# Designing a minibinder against a bacterial hemolysin

How does a small helical protein grip a surface that mixes greasy side chains, charged groups and exposed backbone? This site on a bacterial hemolysin spreads all three across loops, strands and helices. A binder has to cover the nonpolar parts while leaving the polar groups either a partner or access to water.

The target sequence, which may be one domain of the protein: MIRRLKVPLAVGLMALCMFAHEALAQTQPAPQLANPASVRCIEKGGTLRIERRPDGGQYGVCVFVDNYQCEEWALFRGECPAGGLRVTGYITPAARYCAITGGRYTVVAKSGTADEQGSCALPGGKACDADAYYSGTCRR

The starting binder, 64 residues long: QSPEVRRIQRQIIEIYRKHKDGDFDDLLARLRKLLRKNGVPPAPFPPEMTREDLEAIIKEIEKQ

Co-folded model of the target and the binder:
Amino acid sequence: MIRRLKVPLAVGLMALCMFAHEALAQTQPAPQLANPASVRCIEKGGTLRIERRPDGGQYGVCVFVDNYQCEEWALFRGECPAGGLRVTGYITPAARYCAITGGRYTVVAKSGTADEQGSCALPGGKACDADAYYSGTCRR
Amino acid sequence: QSPEVRRIQRQIIEIYRKHKDGDFDDLLARLRKLLRKNGVPPAPFPPEMTREDLEAIIKEIEKQ
Repeated sequence: MIRRLKVPLAVGLMALCMFAHEALAQTQPAPQLANPASVRCIEKGGTLRIERRPDGGQYGVCVFVDNYQCEEWALFRGECPAGGLRVTGYITPAARYCAITGGRYTVVAKSGTADEQGSCALPGGKACDADAYYSGTCRR
Repeated sequence: QSPEVRRIQRQIIEIYRKHKDGDFDDLLARLRKLLRKNGVPPAPFPPEMTREDLEAIIKEIEKQ
């Protein structure tokens, strides 16, 4: 008996999937913390996405139809418009972060390139270099 | 809400009440640390959070 056991790896994977299915049926505690900005996002028809700055800081983005976006607290405060901003004109992560957090982004150099540089005028009147704002070395 | 979520929420209130009159960056760092210890992403306390934003969270917890 030279050919005894040809259980394909696919059968083993299906068995693991059935056990994983039962494990997935057991609820992990999702954090259901009271966050009125996230609630407002969903009530306005958005979907919440978690993003991270280069410094490791995490923030929520409310994503609407056509990929319109607001940072969730800027939406809550009315510093980012209901229904979100069109983000296709903000070609760098720093430009988009400035806009969705309620800042006014202005191109300073290298317009339209991956190395584009800009300024972020924050709510309250302070201006940051957009990359410094996005990296967390300049803040409101 | 699960008992684990309610325990975390009580700890948020306790940290807020103890530290609200102190340095705001220190208060947020303590809250983010609490969430990390409990395996919760700290996104509810983002870098550009204001005192008014935090008060909105506190009021929402206290209603529950």

All structures and effects described here come from a structural model, so they are plausible predictions that no experiment has checked. Each round makes a mutation in the template, meaning the best design so far.

1. What does P44L do in the loop between the binder's second and third helices? Predicted affinity rises sharply, and this becomes the template. Proline only grazes the target's Leu33, Asn35 and Trp73, whereas leucine settles against Leu33 and Asn35, probably helped by its longer nonpolar reach. The binder's Gln9 and Val40 also meet target Leu33, although its Leu35 lets go.

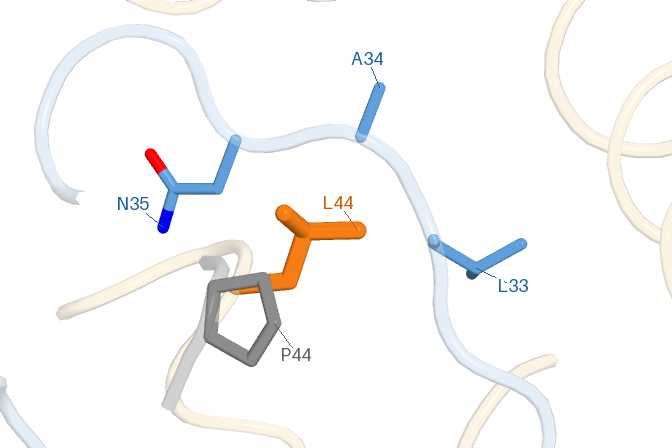
P44L beside target Leu33, Ala34 and Asn35, with the old side chain gray, the new one orange and the target's residues blue. Throughout, dashed lines are the polar contacts of just the one model drawn; only those that persist from model to model count as bonds in the text.

2. Does E60F, an aromatic swap in the third helix, make a difference? The ranking hardly moves, so the template stays. Glutamate rests on target Ala34, and phenylalanine extends that contact to Asn35, Pro36 and Val39. Meanwhile binder Val5 leaves target Pro31. Touching more of the target brings no net benefit here.

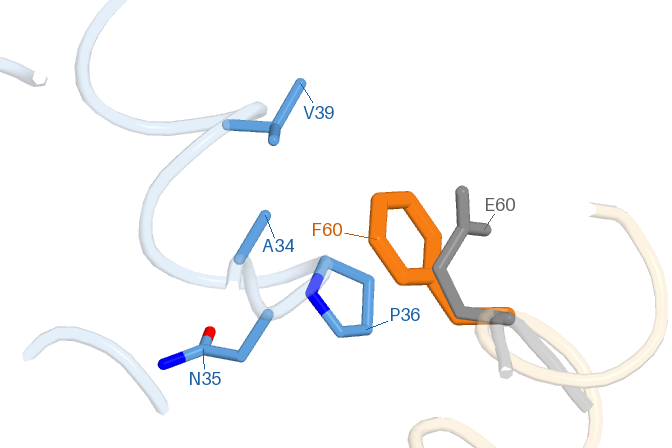
E60F with target Ala34, Asn35, Pro36 and Val39.

3. What about trimming a side chain in the first helix with V5A? This is expected to help, and it is carried forward. Valine lies against target Pro31, while alanine only skims Pro31, Gln32 and Leu33. However, the binder's Gln1 and Gln9 gain hydrogen bonds to the backbone of target Gln32 and Ala34, respectively. Less bulk may let the helix sit where those bonds can form.

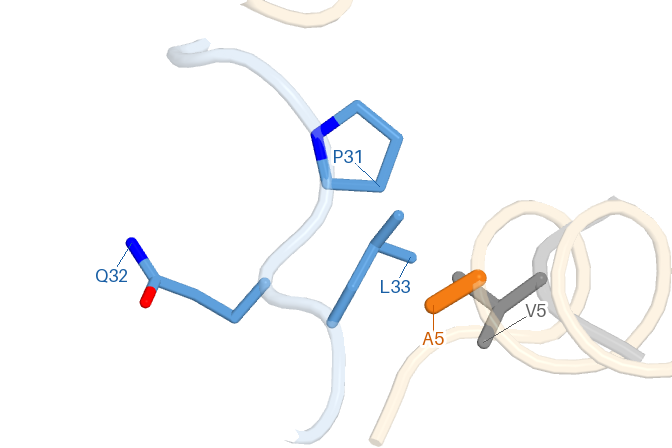
V5A with target Pro31, Gln32 and Leu33.

4. How does S2Y fare near the binder's amino terminus? It ranks far lower and is dropped. Serine scarcely reaches target Pro31, while tyrosine lands on Leu33 and the binder shifts position. Binder Ile8 and Gln9 move from target Leu33 to Ala34, and the hydrogen bond from binder Gln1 disappears. The ring seems to displace a better arrangement.

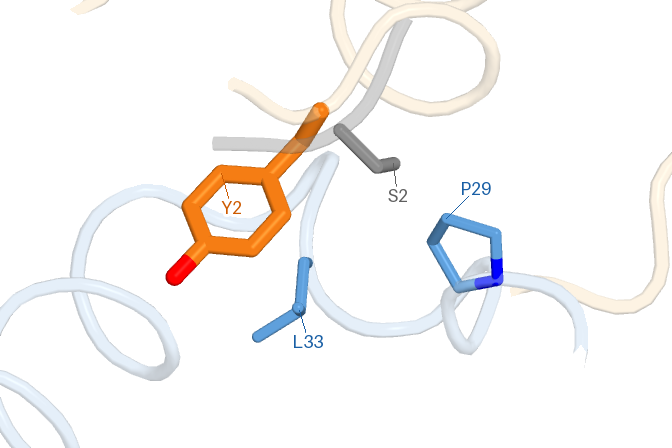
S2Y with target Pro29 and Leu33, the old binder overlaid on the new pose.

5. Does moving a side-chain branch matter, as in I61L on the third helix? By the model, this variant is much less likely to bind, and isoleucine stays. Either residue only brushes target Ala34, so the local contacts don't explain the drop. The effect may be indirect, since binder Ile8 loses target Leu33 and binder Gln9 loses its hydrogen bond.

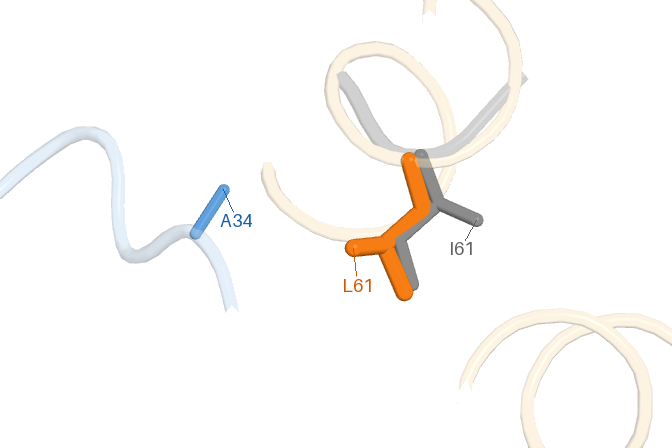
I61L with target Ala34.

6. What happens when P46L replaces another loop proline? Predicted affinity falls steeply, and the mutation is discarded. Proline nestles against the target's Tyr59 and Trp73, a common pairing of its ring with aromatic faces. Leucine finds no lasting contact, the binder shifts, and the salt bridge from binder Asp25 to target Arg139 breaks. Proline probably supplies both fit and loop shape.

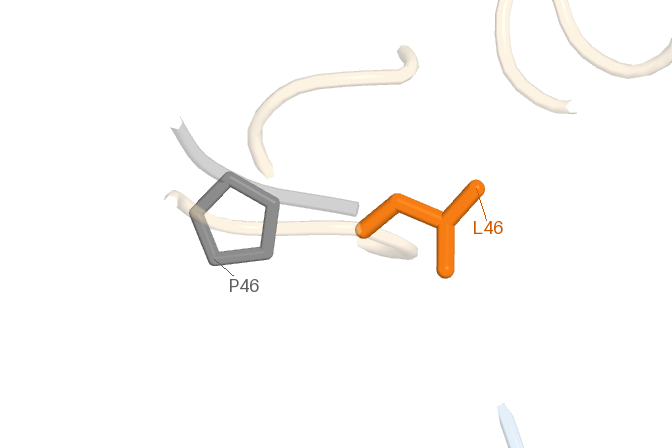
P46L, with the old binder overlaid on the new pose.

7. Is the third helix sensitive to I57V? The design ranks about level, leaving the template alone. Both residues lean on target Trp73, which suggests that valine's shorter branched side chain is enough to reach the ring.

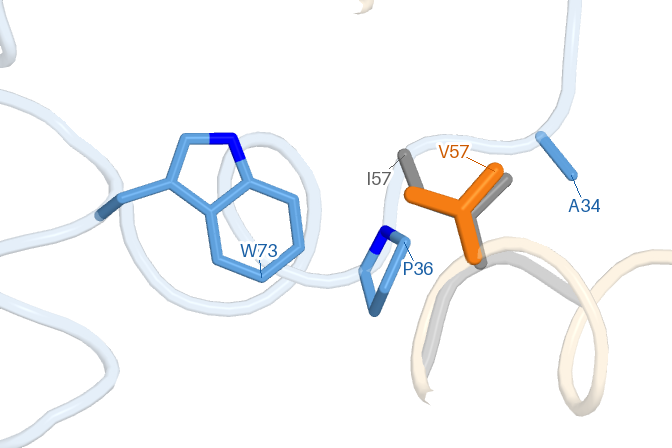
I57V with target Ala34, Pro36 and Trp73.

8. What follows from A43G, which takes a methyl group out of the loop? It is expected to hurt and is not kept. Alanine fits against Ile50, Gln58 and Tyr59 on the target's strands, while glycine makes only glancing contact with Gln58 and Glu72. Binder Pro41 also loses target Ile50. Lost packing and a looser backbone could both contribute.

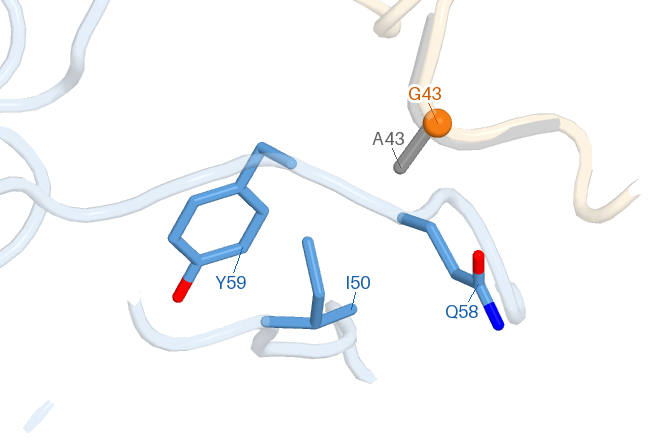
A43G with target Ile50, Gln58 and Tyr59.

9. How does the template respond when L44P restores the original loop residue? The result ranks far lower, so leucine remains. Leucine sits against target Leu33 and Asn35, but with proline the model cannot place the binder reliably. There are no new contacts to interpret, though the direction agrees with the first round.

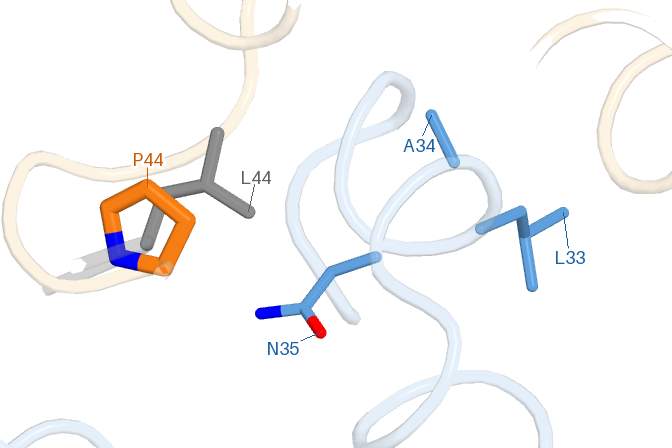
L44P with target Leu33, Ala34 and Asn35.

10. What does a large ring do in the loop, with A43F? Predicted affinity is essentially unchanged, and alanine is retained. Phenylalanine keeps the contacts with target Ile50, Gln58 and Tyr59 and adds Leu48, while binder Pro41 loses target Ile50. Taken with the glycine result, this suggests that a methyl group suffices and that there is room for more.

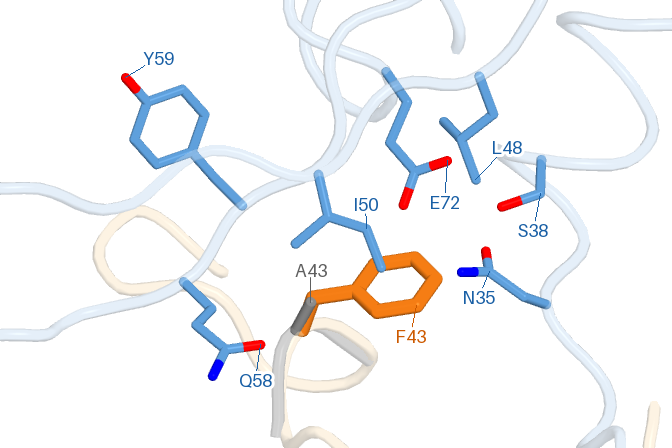
A43F among target residues including Leu48, Ile50, Gln58 and Tyr59.

11. How does A56G play out in the third helix? The variant is expected to be a much weaker binder and is set aside. Alanine tucks against the target's Trp73 and Phe76, whereas the glycine version has no dependable bound arrangement. Glycine removes that nonpolar surface and tends to destabilize helices, and either effect could be responsible.

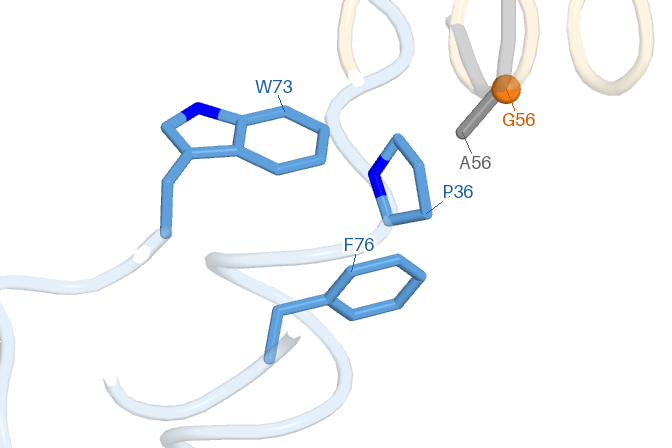
A56G with target Pro36, Trp73 and Phe76, the variant overlaid on the earlier design's pose.

12. What comes of P42T, earlier in the loop? It ranks higher and becomes the new template. Proline simply rests against target Gln58, while threonine makes a backbone hydrogen bond to it. Proline has no amide hydrogen and restricts the chain's angles, so replacing it may free the backbone to pair with this strand residue.

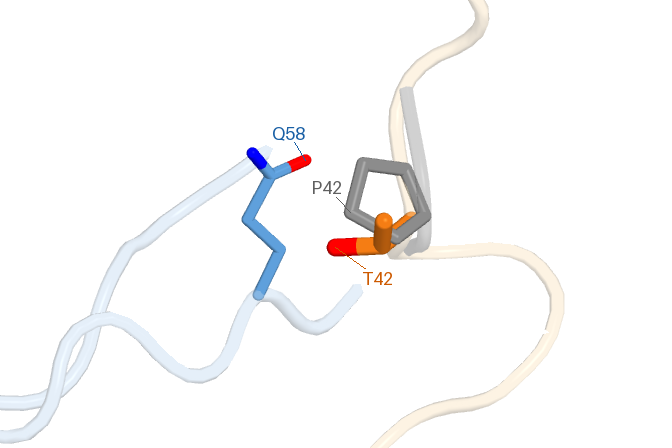
P42T with target Gln58.

13. Does a long, flexible side chain suit the first helix, as in A5M? Predicted affinity falls, so alanine stays. Methionine presses on target Leu33, which alanine hardly reaches, but binder Ile8 loses that same residue, and binder Glu4 and Val40 lose target Pro31. Like valine before it, methionine appears to gain its own contact at its neighbors' expense.

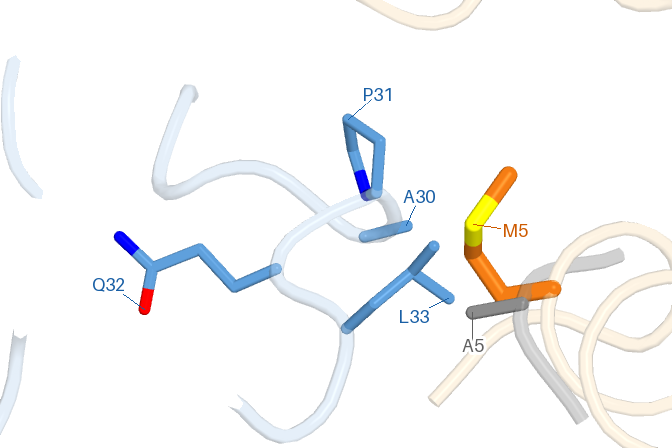
A5M with target Ala30, Pro31, Gln32 and Leu33.

14. And E4Y, one position earlier in that helix? It is expected neither to help nor to hurt, and is not adopted. Glutamate touches target Pro31, while tyrosine has no consistent partner. That particular contact seems to be dispensable.

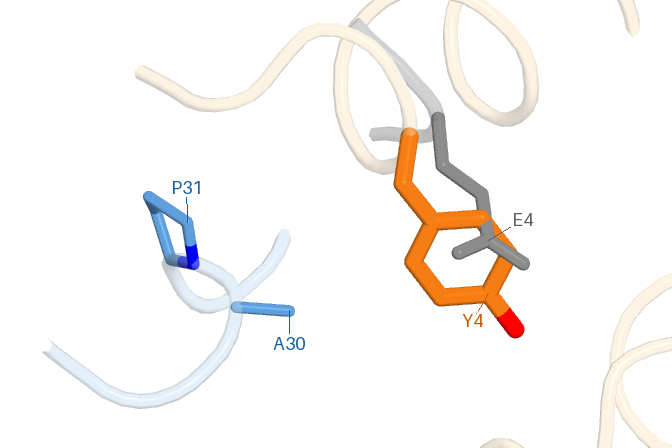
E4Y with target Ala30 and Pro31.

15. What is the effect of I8W, also in the first helix? The model finds binding less likely, and the template keeps isoleucine. That residue fits against target Pro31 and Leu33, a stretch that tryptophan only grazes. The hydrogen bonds from binder Gln1 and Gln9 vanish too, suggesting that the bulky ring unseats the helix.

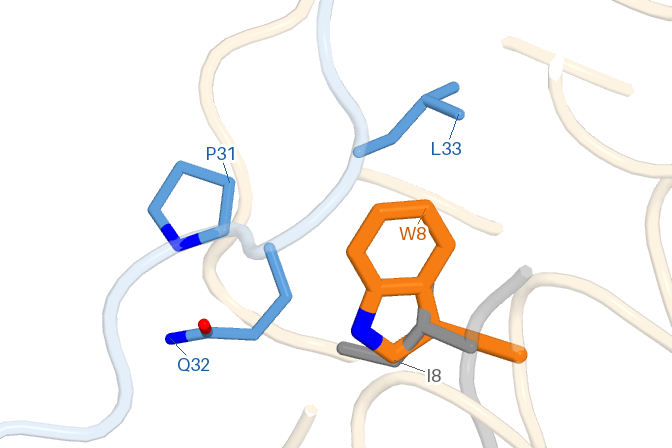
I8W with target Pro31, Gln32 and Leu33.

16. Can the loop tell two isomers apart, in L44I? The designs rank about equally, so leucine carries on. Both side chains contact target Leu33 and Asn35. Elsewhere, binder Leu35 regains target Leu33, and binder Glu48 loses a hydrogen bond to target Tyr97. Nonpolar bulk seems to matter more here than the branch point.

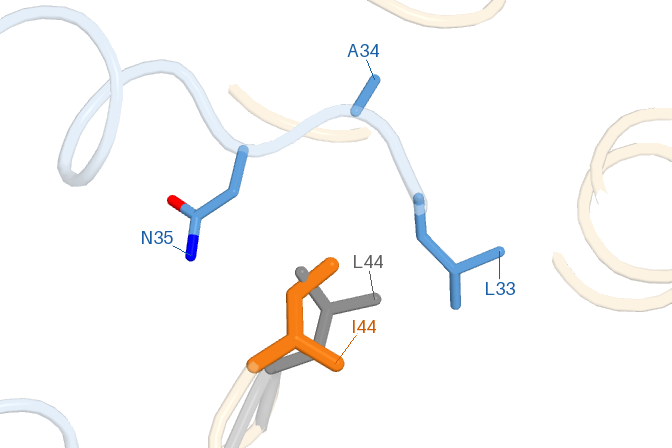
L44I with target Leu33, Ala34 and Asn35.

17. What if T42I makes the loop's threonine nonpolar? Predicted affinity holds steady, and the template is unchanged. Isoleucine preserves the backbone hydrogen bond to target Gln58 and adds some packing against it. This supports the idea that the gain in round 12 comes from the backbone, with no need for threonine's hydroxyl.

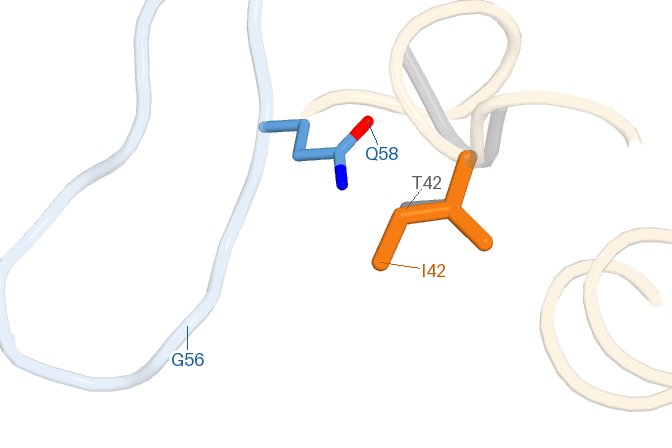
T42I with target Gly56 and Gln58.

18. How does the third helix take a charge, with A56E? The variant is about as likely to bind, by the model, and alanine remains. Glutamate contacts target Trp73 and Phe76 as alanine does, plausibly through the carbons at the base of its side chain. Of the residues tried here, only glycine has no such carbon.

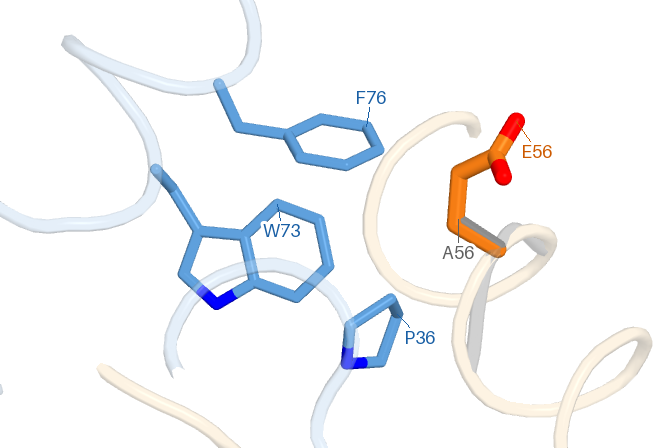
A56E with target Pro36, Trp73 and Phe76.

19. What does a charge do in the loop, with L44R? This is expected to be a weaker binder and is rejected. Arginine keeps leucine's contact with target Leu33 but loses Asn35, and binder Ala56 parts from target Trp73. Its long, charged side chain probably fits less snugly than leucine or isoleucine.

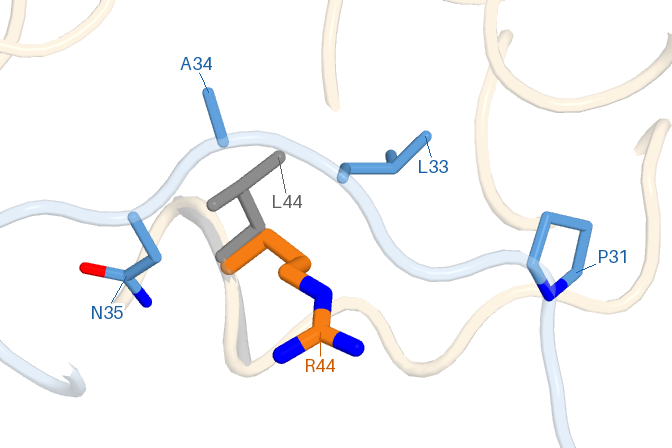
L44R with target Pro31, Leu33, Ala34 and Asn35.

The best design overall carries V5A/P42T/P44L. It ranks far higher than the start, and the model is confident in its interface.

Its sequence: QSPEARRIQRQIIEIYRKHKDGDFDDLLARLRKLLRKNGVPTALFPPEMTREDLEAIIKEIEKQ

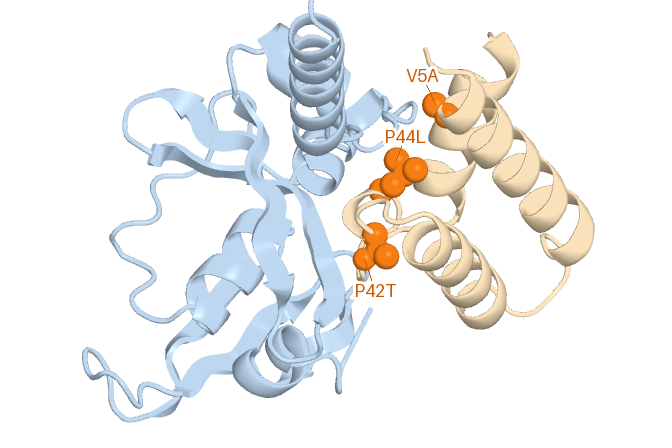
The whole final complex, with the target pale blue, the binder pale orange and the side chains that differ from the start as orange spheres.

Against this target, the predictions favor a binder whose loop lies closely across the site. Binder position 42 does best with a residue whose backbone can hydrogen bond to target Gln58, and position 43 needs at least a methyl group against the strands. Position 44 prefers leucine or isoleucine against target Leu33 and Asn35, while proline suits position 46 beside target Tyr59 and Trp73. Each loop proline therefore deserves to be judged separately.

The helices support the loop. In the first, the model favors a small residue at position 5 and isoleucine at 8, with binder Gln1 and Gln9 bonding to the target's backbone. In the third, it accepts alanine or glutamate at 56 and isoleucine or valine at 57, all against target Trp73. Modelled salt bridges join binder Asp25, Glu48 and Asp53 to target Arg139, Arg53 and Arg77, respectively, though no round tests them directly.

The predictions argue against glycine at binder positions 43 and 56, proline at 42 and 44, arginine at 44, leucine at 46 and 61, and added bulk at 2, 5 and 8. They favor side chains that fit while leaving their neighbors' contacts intact.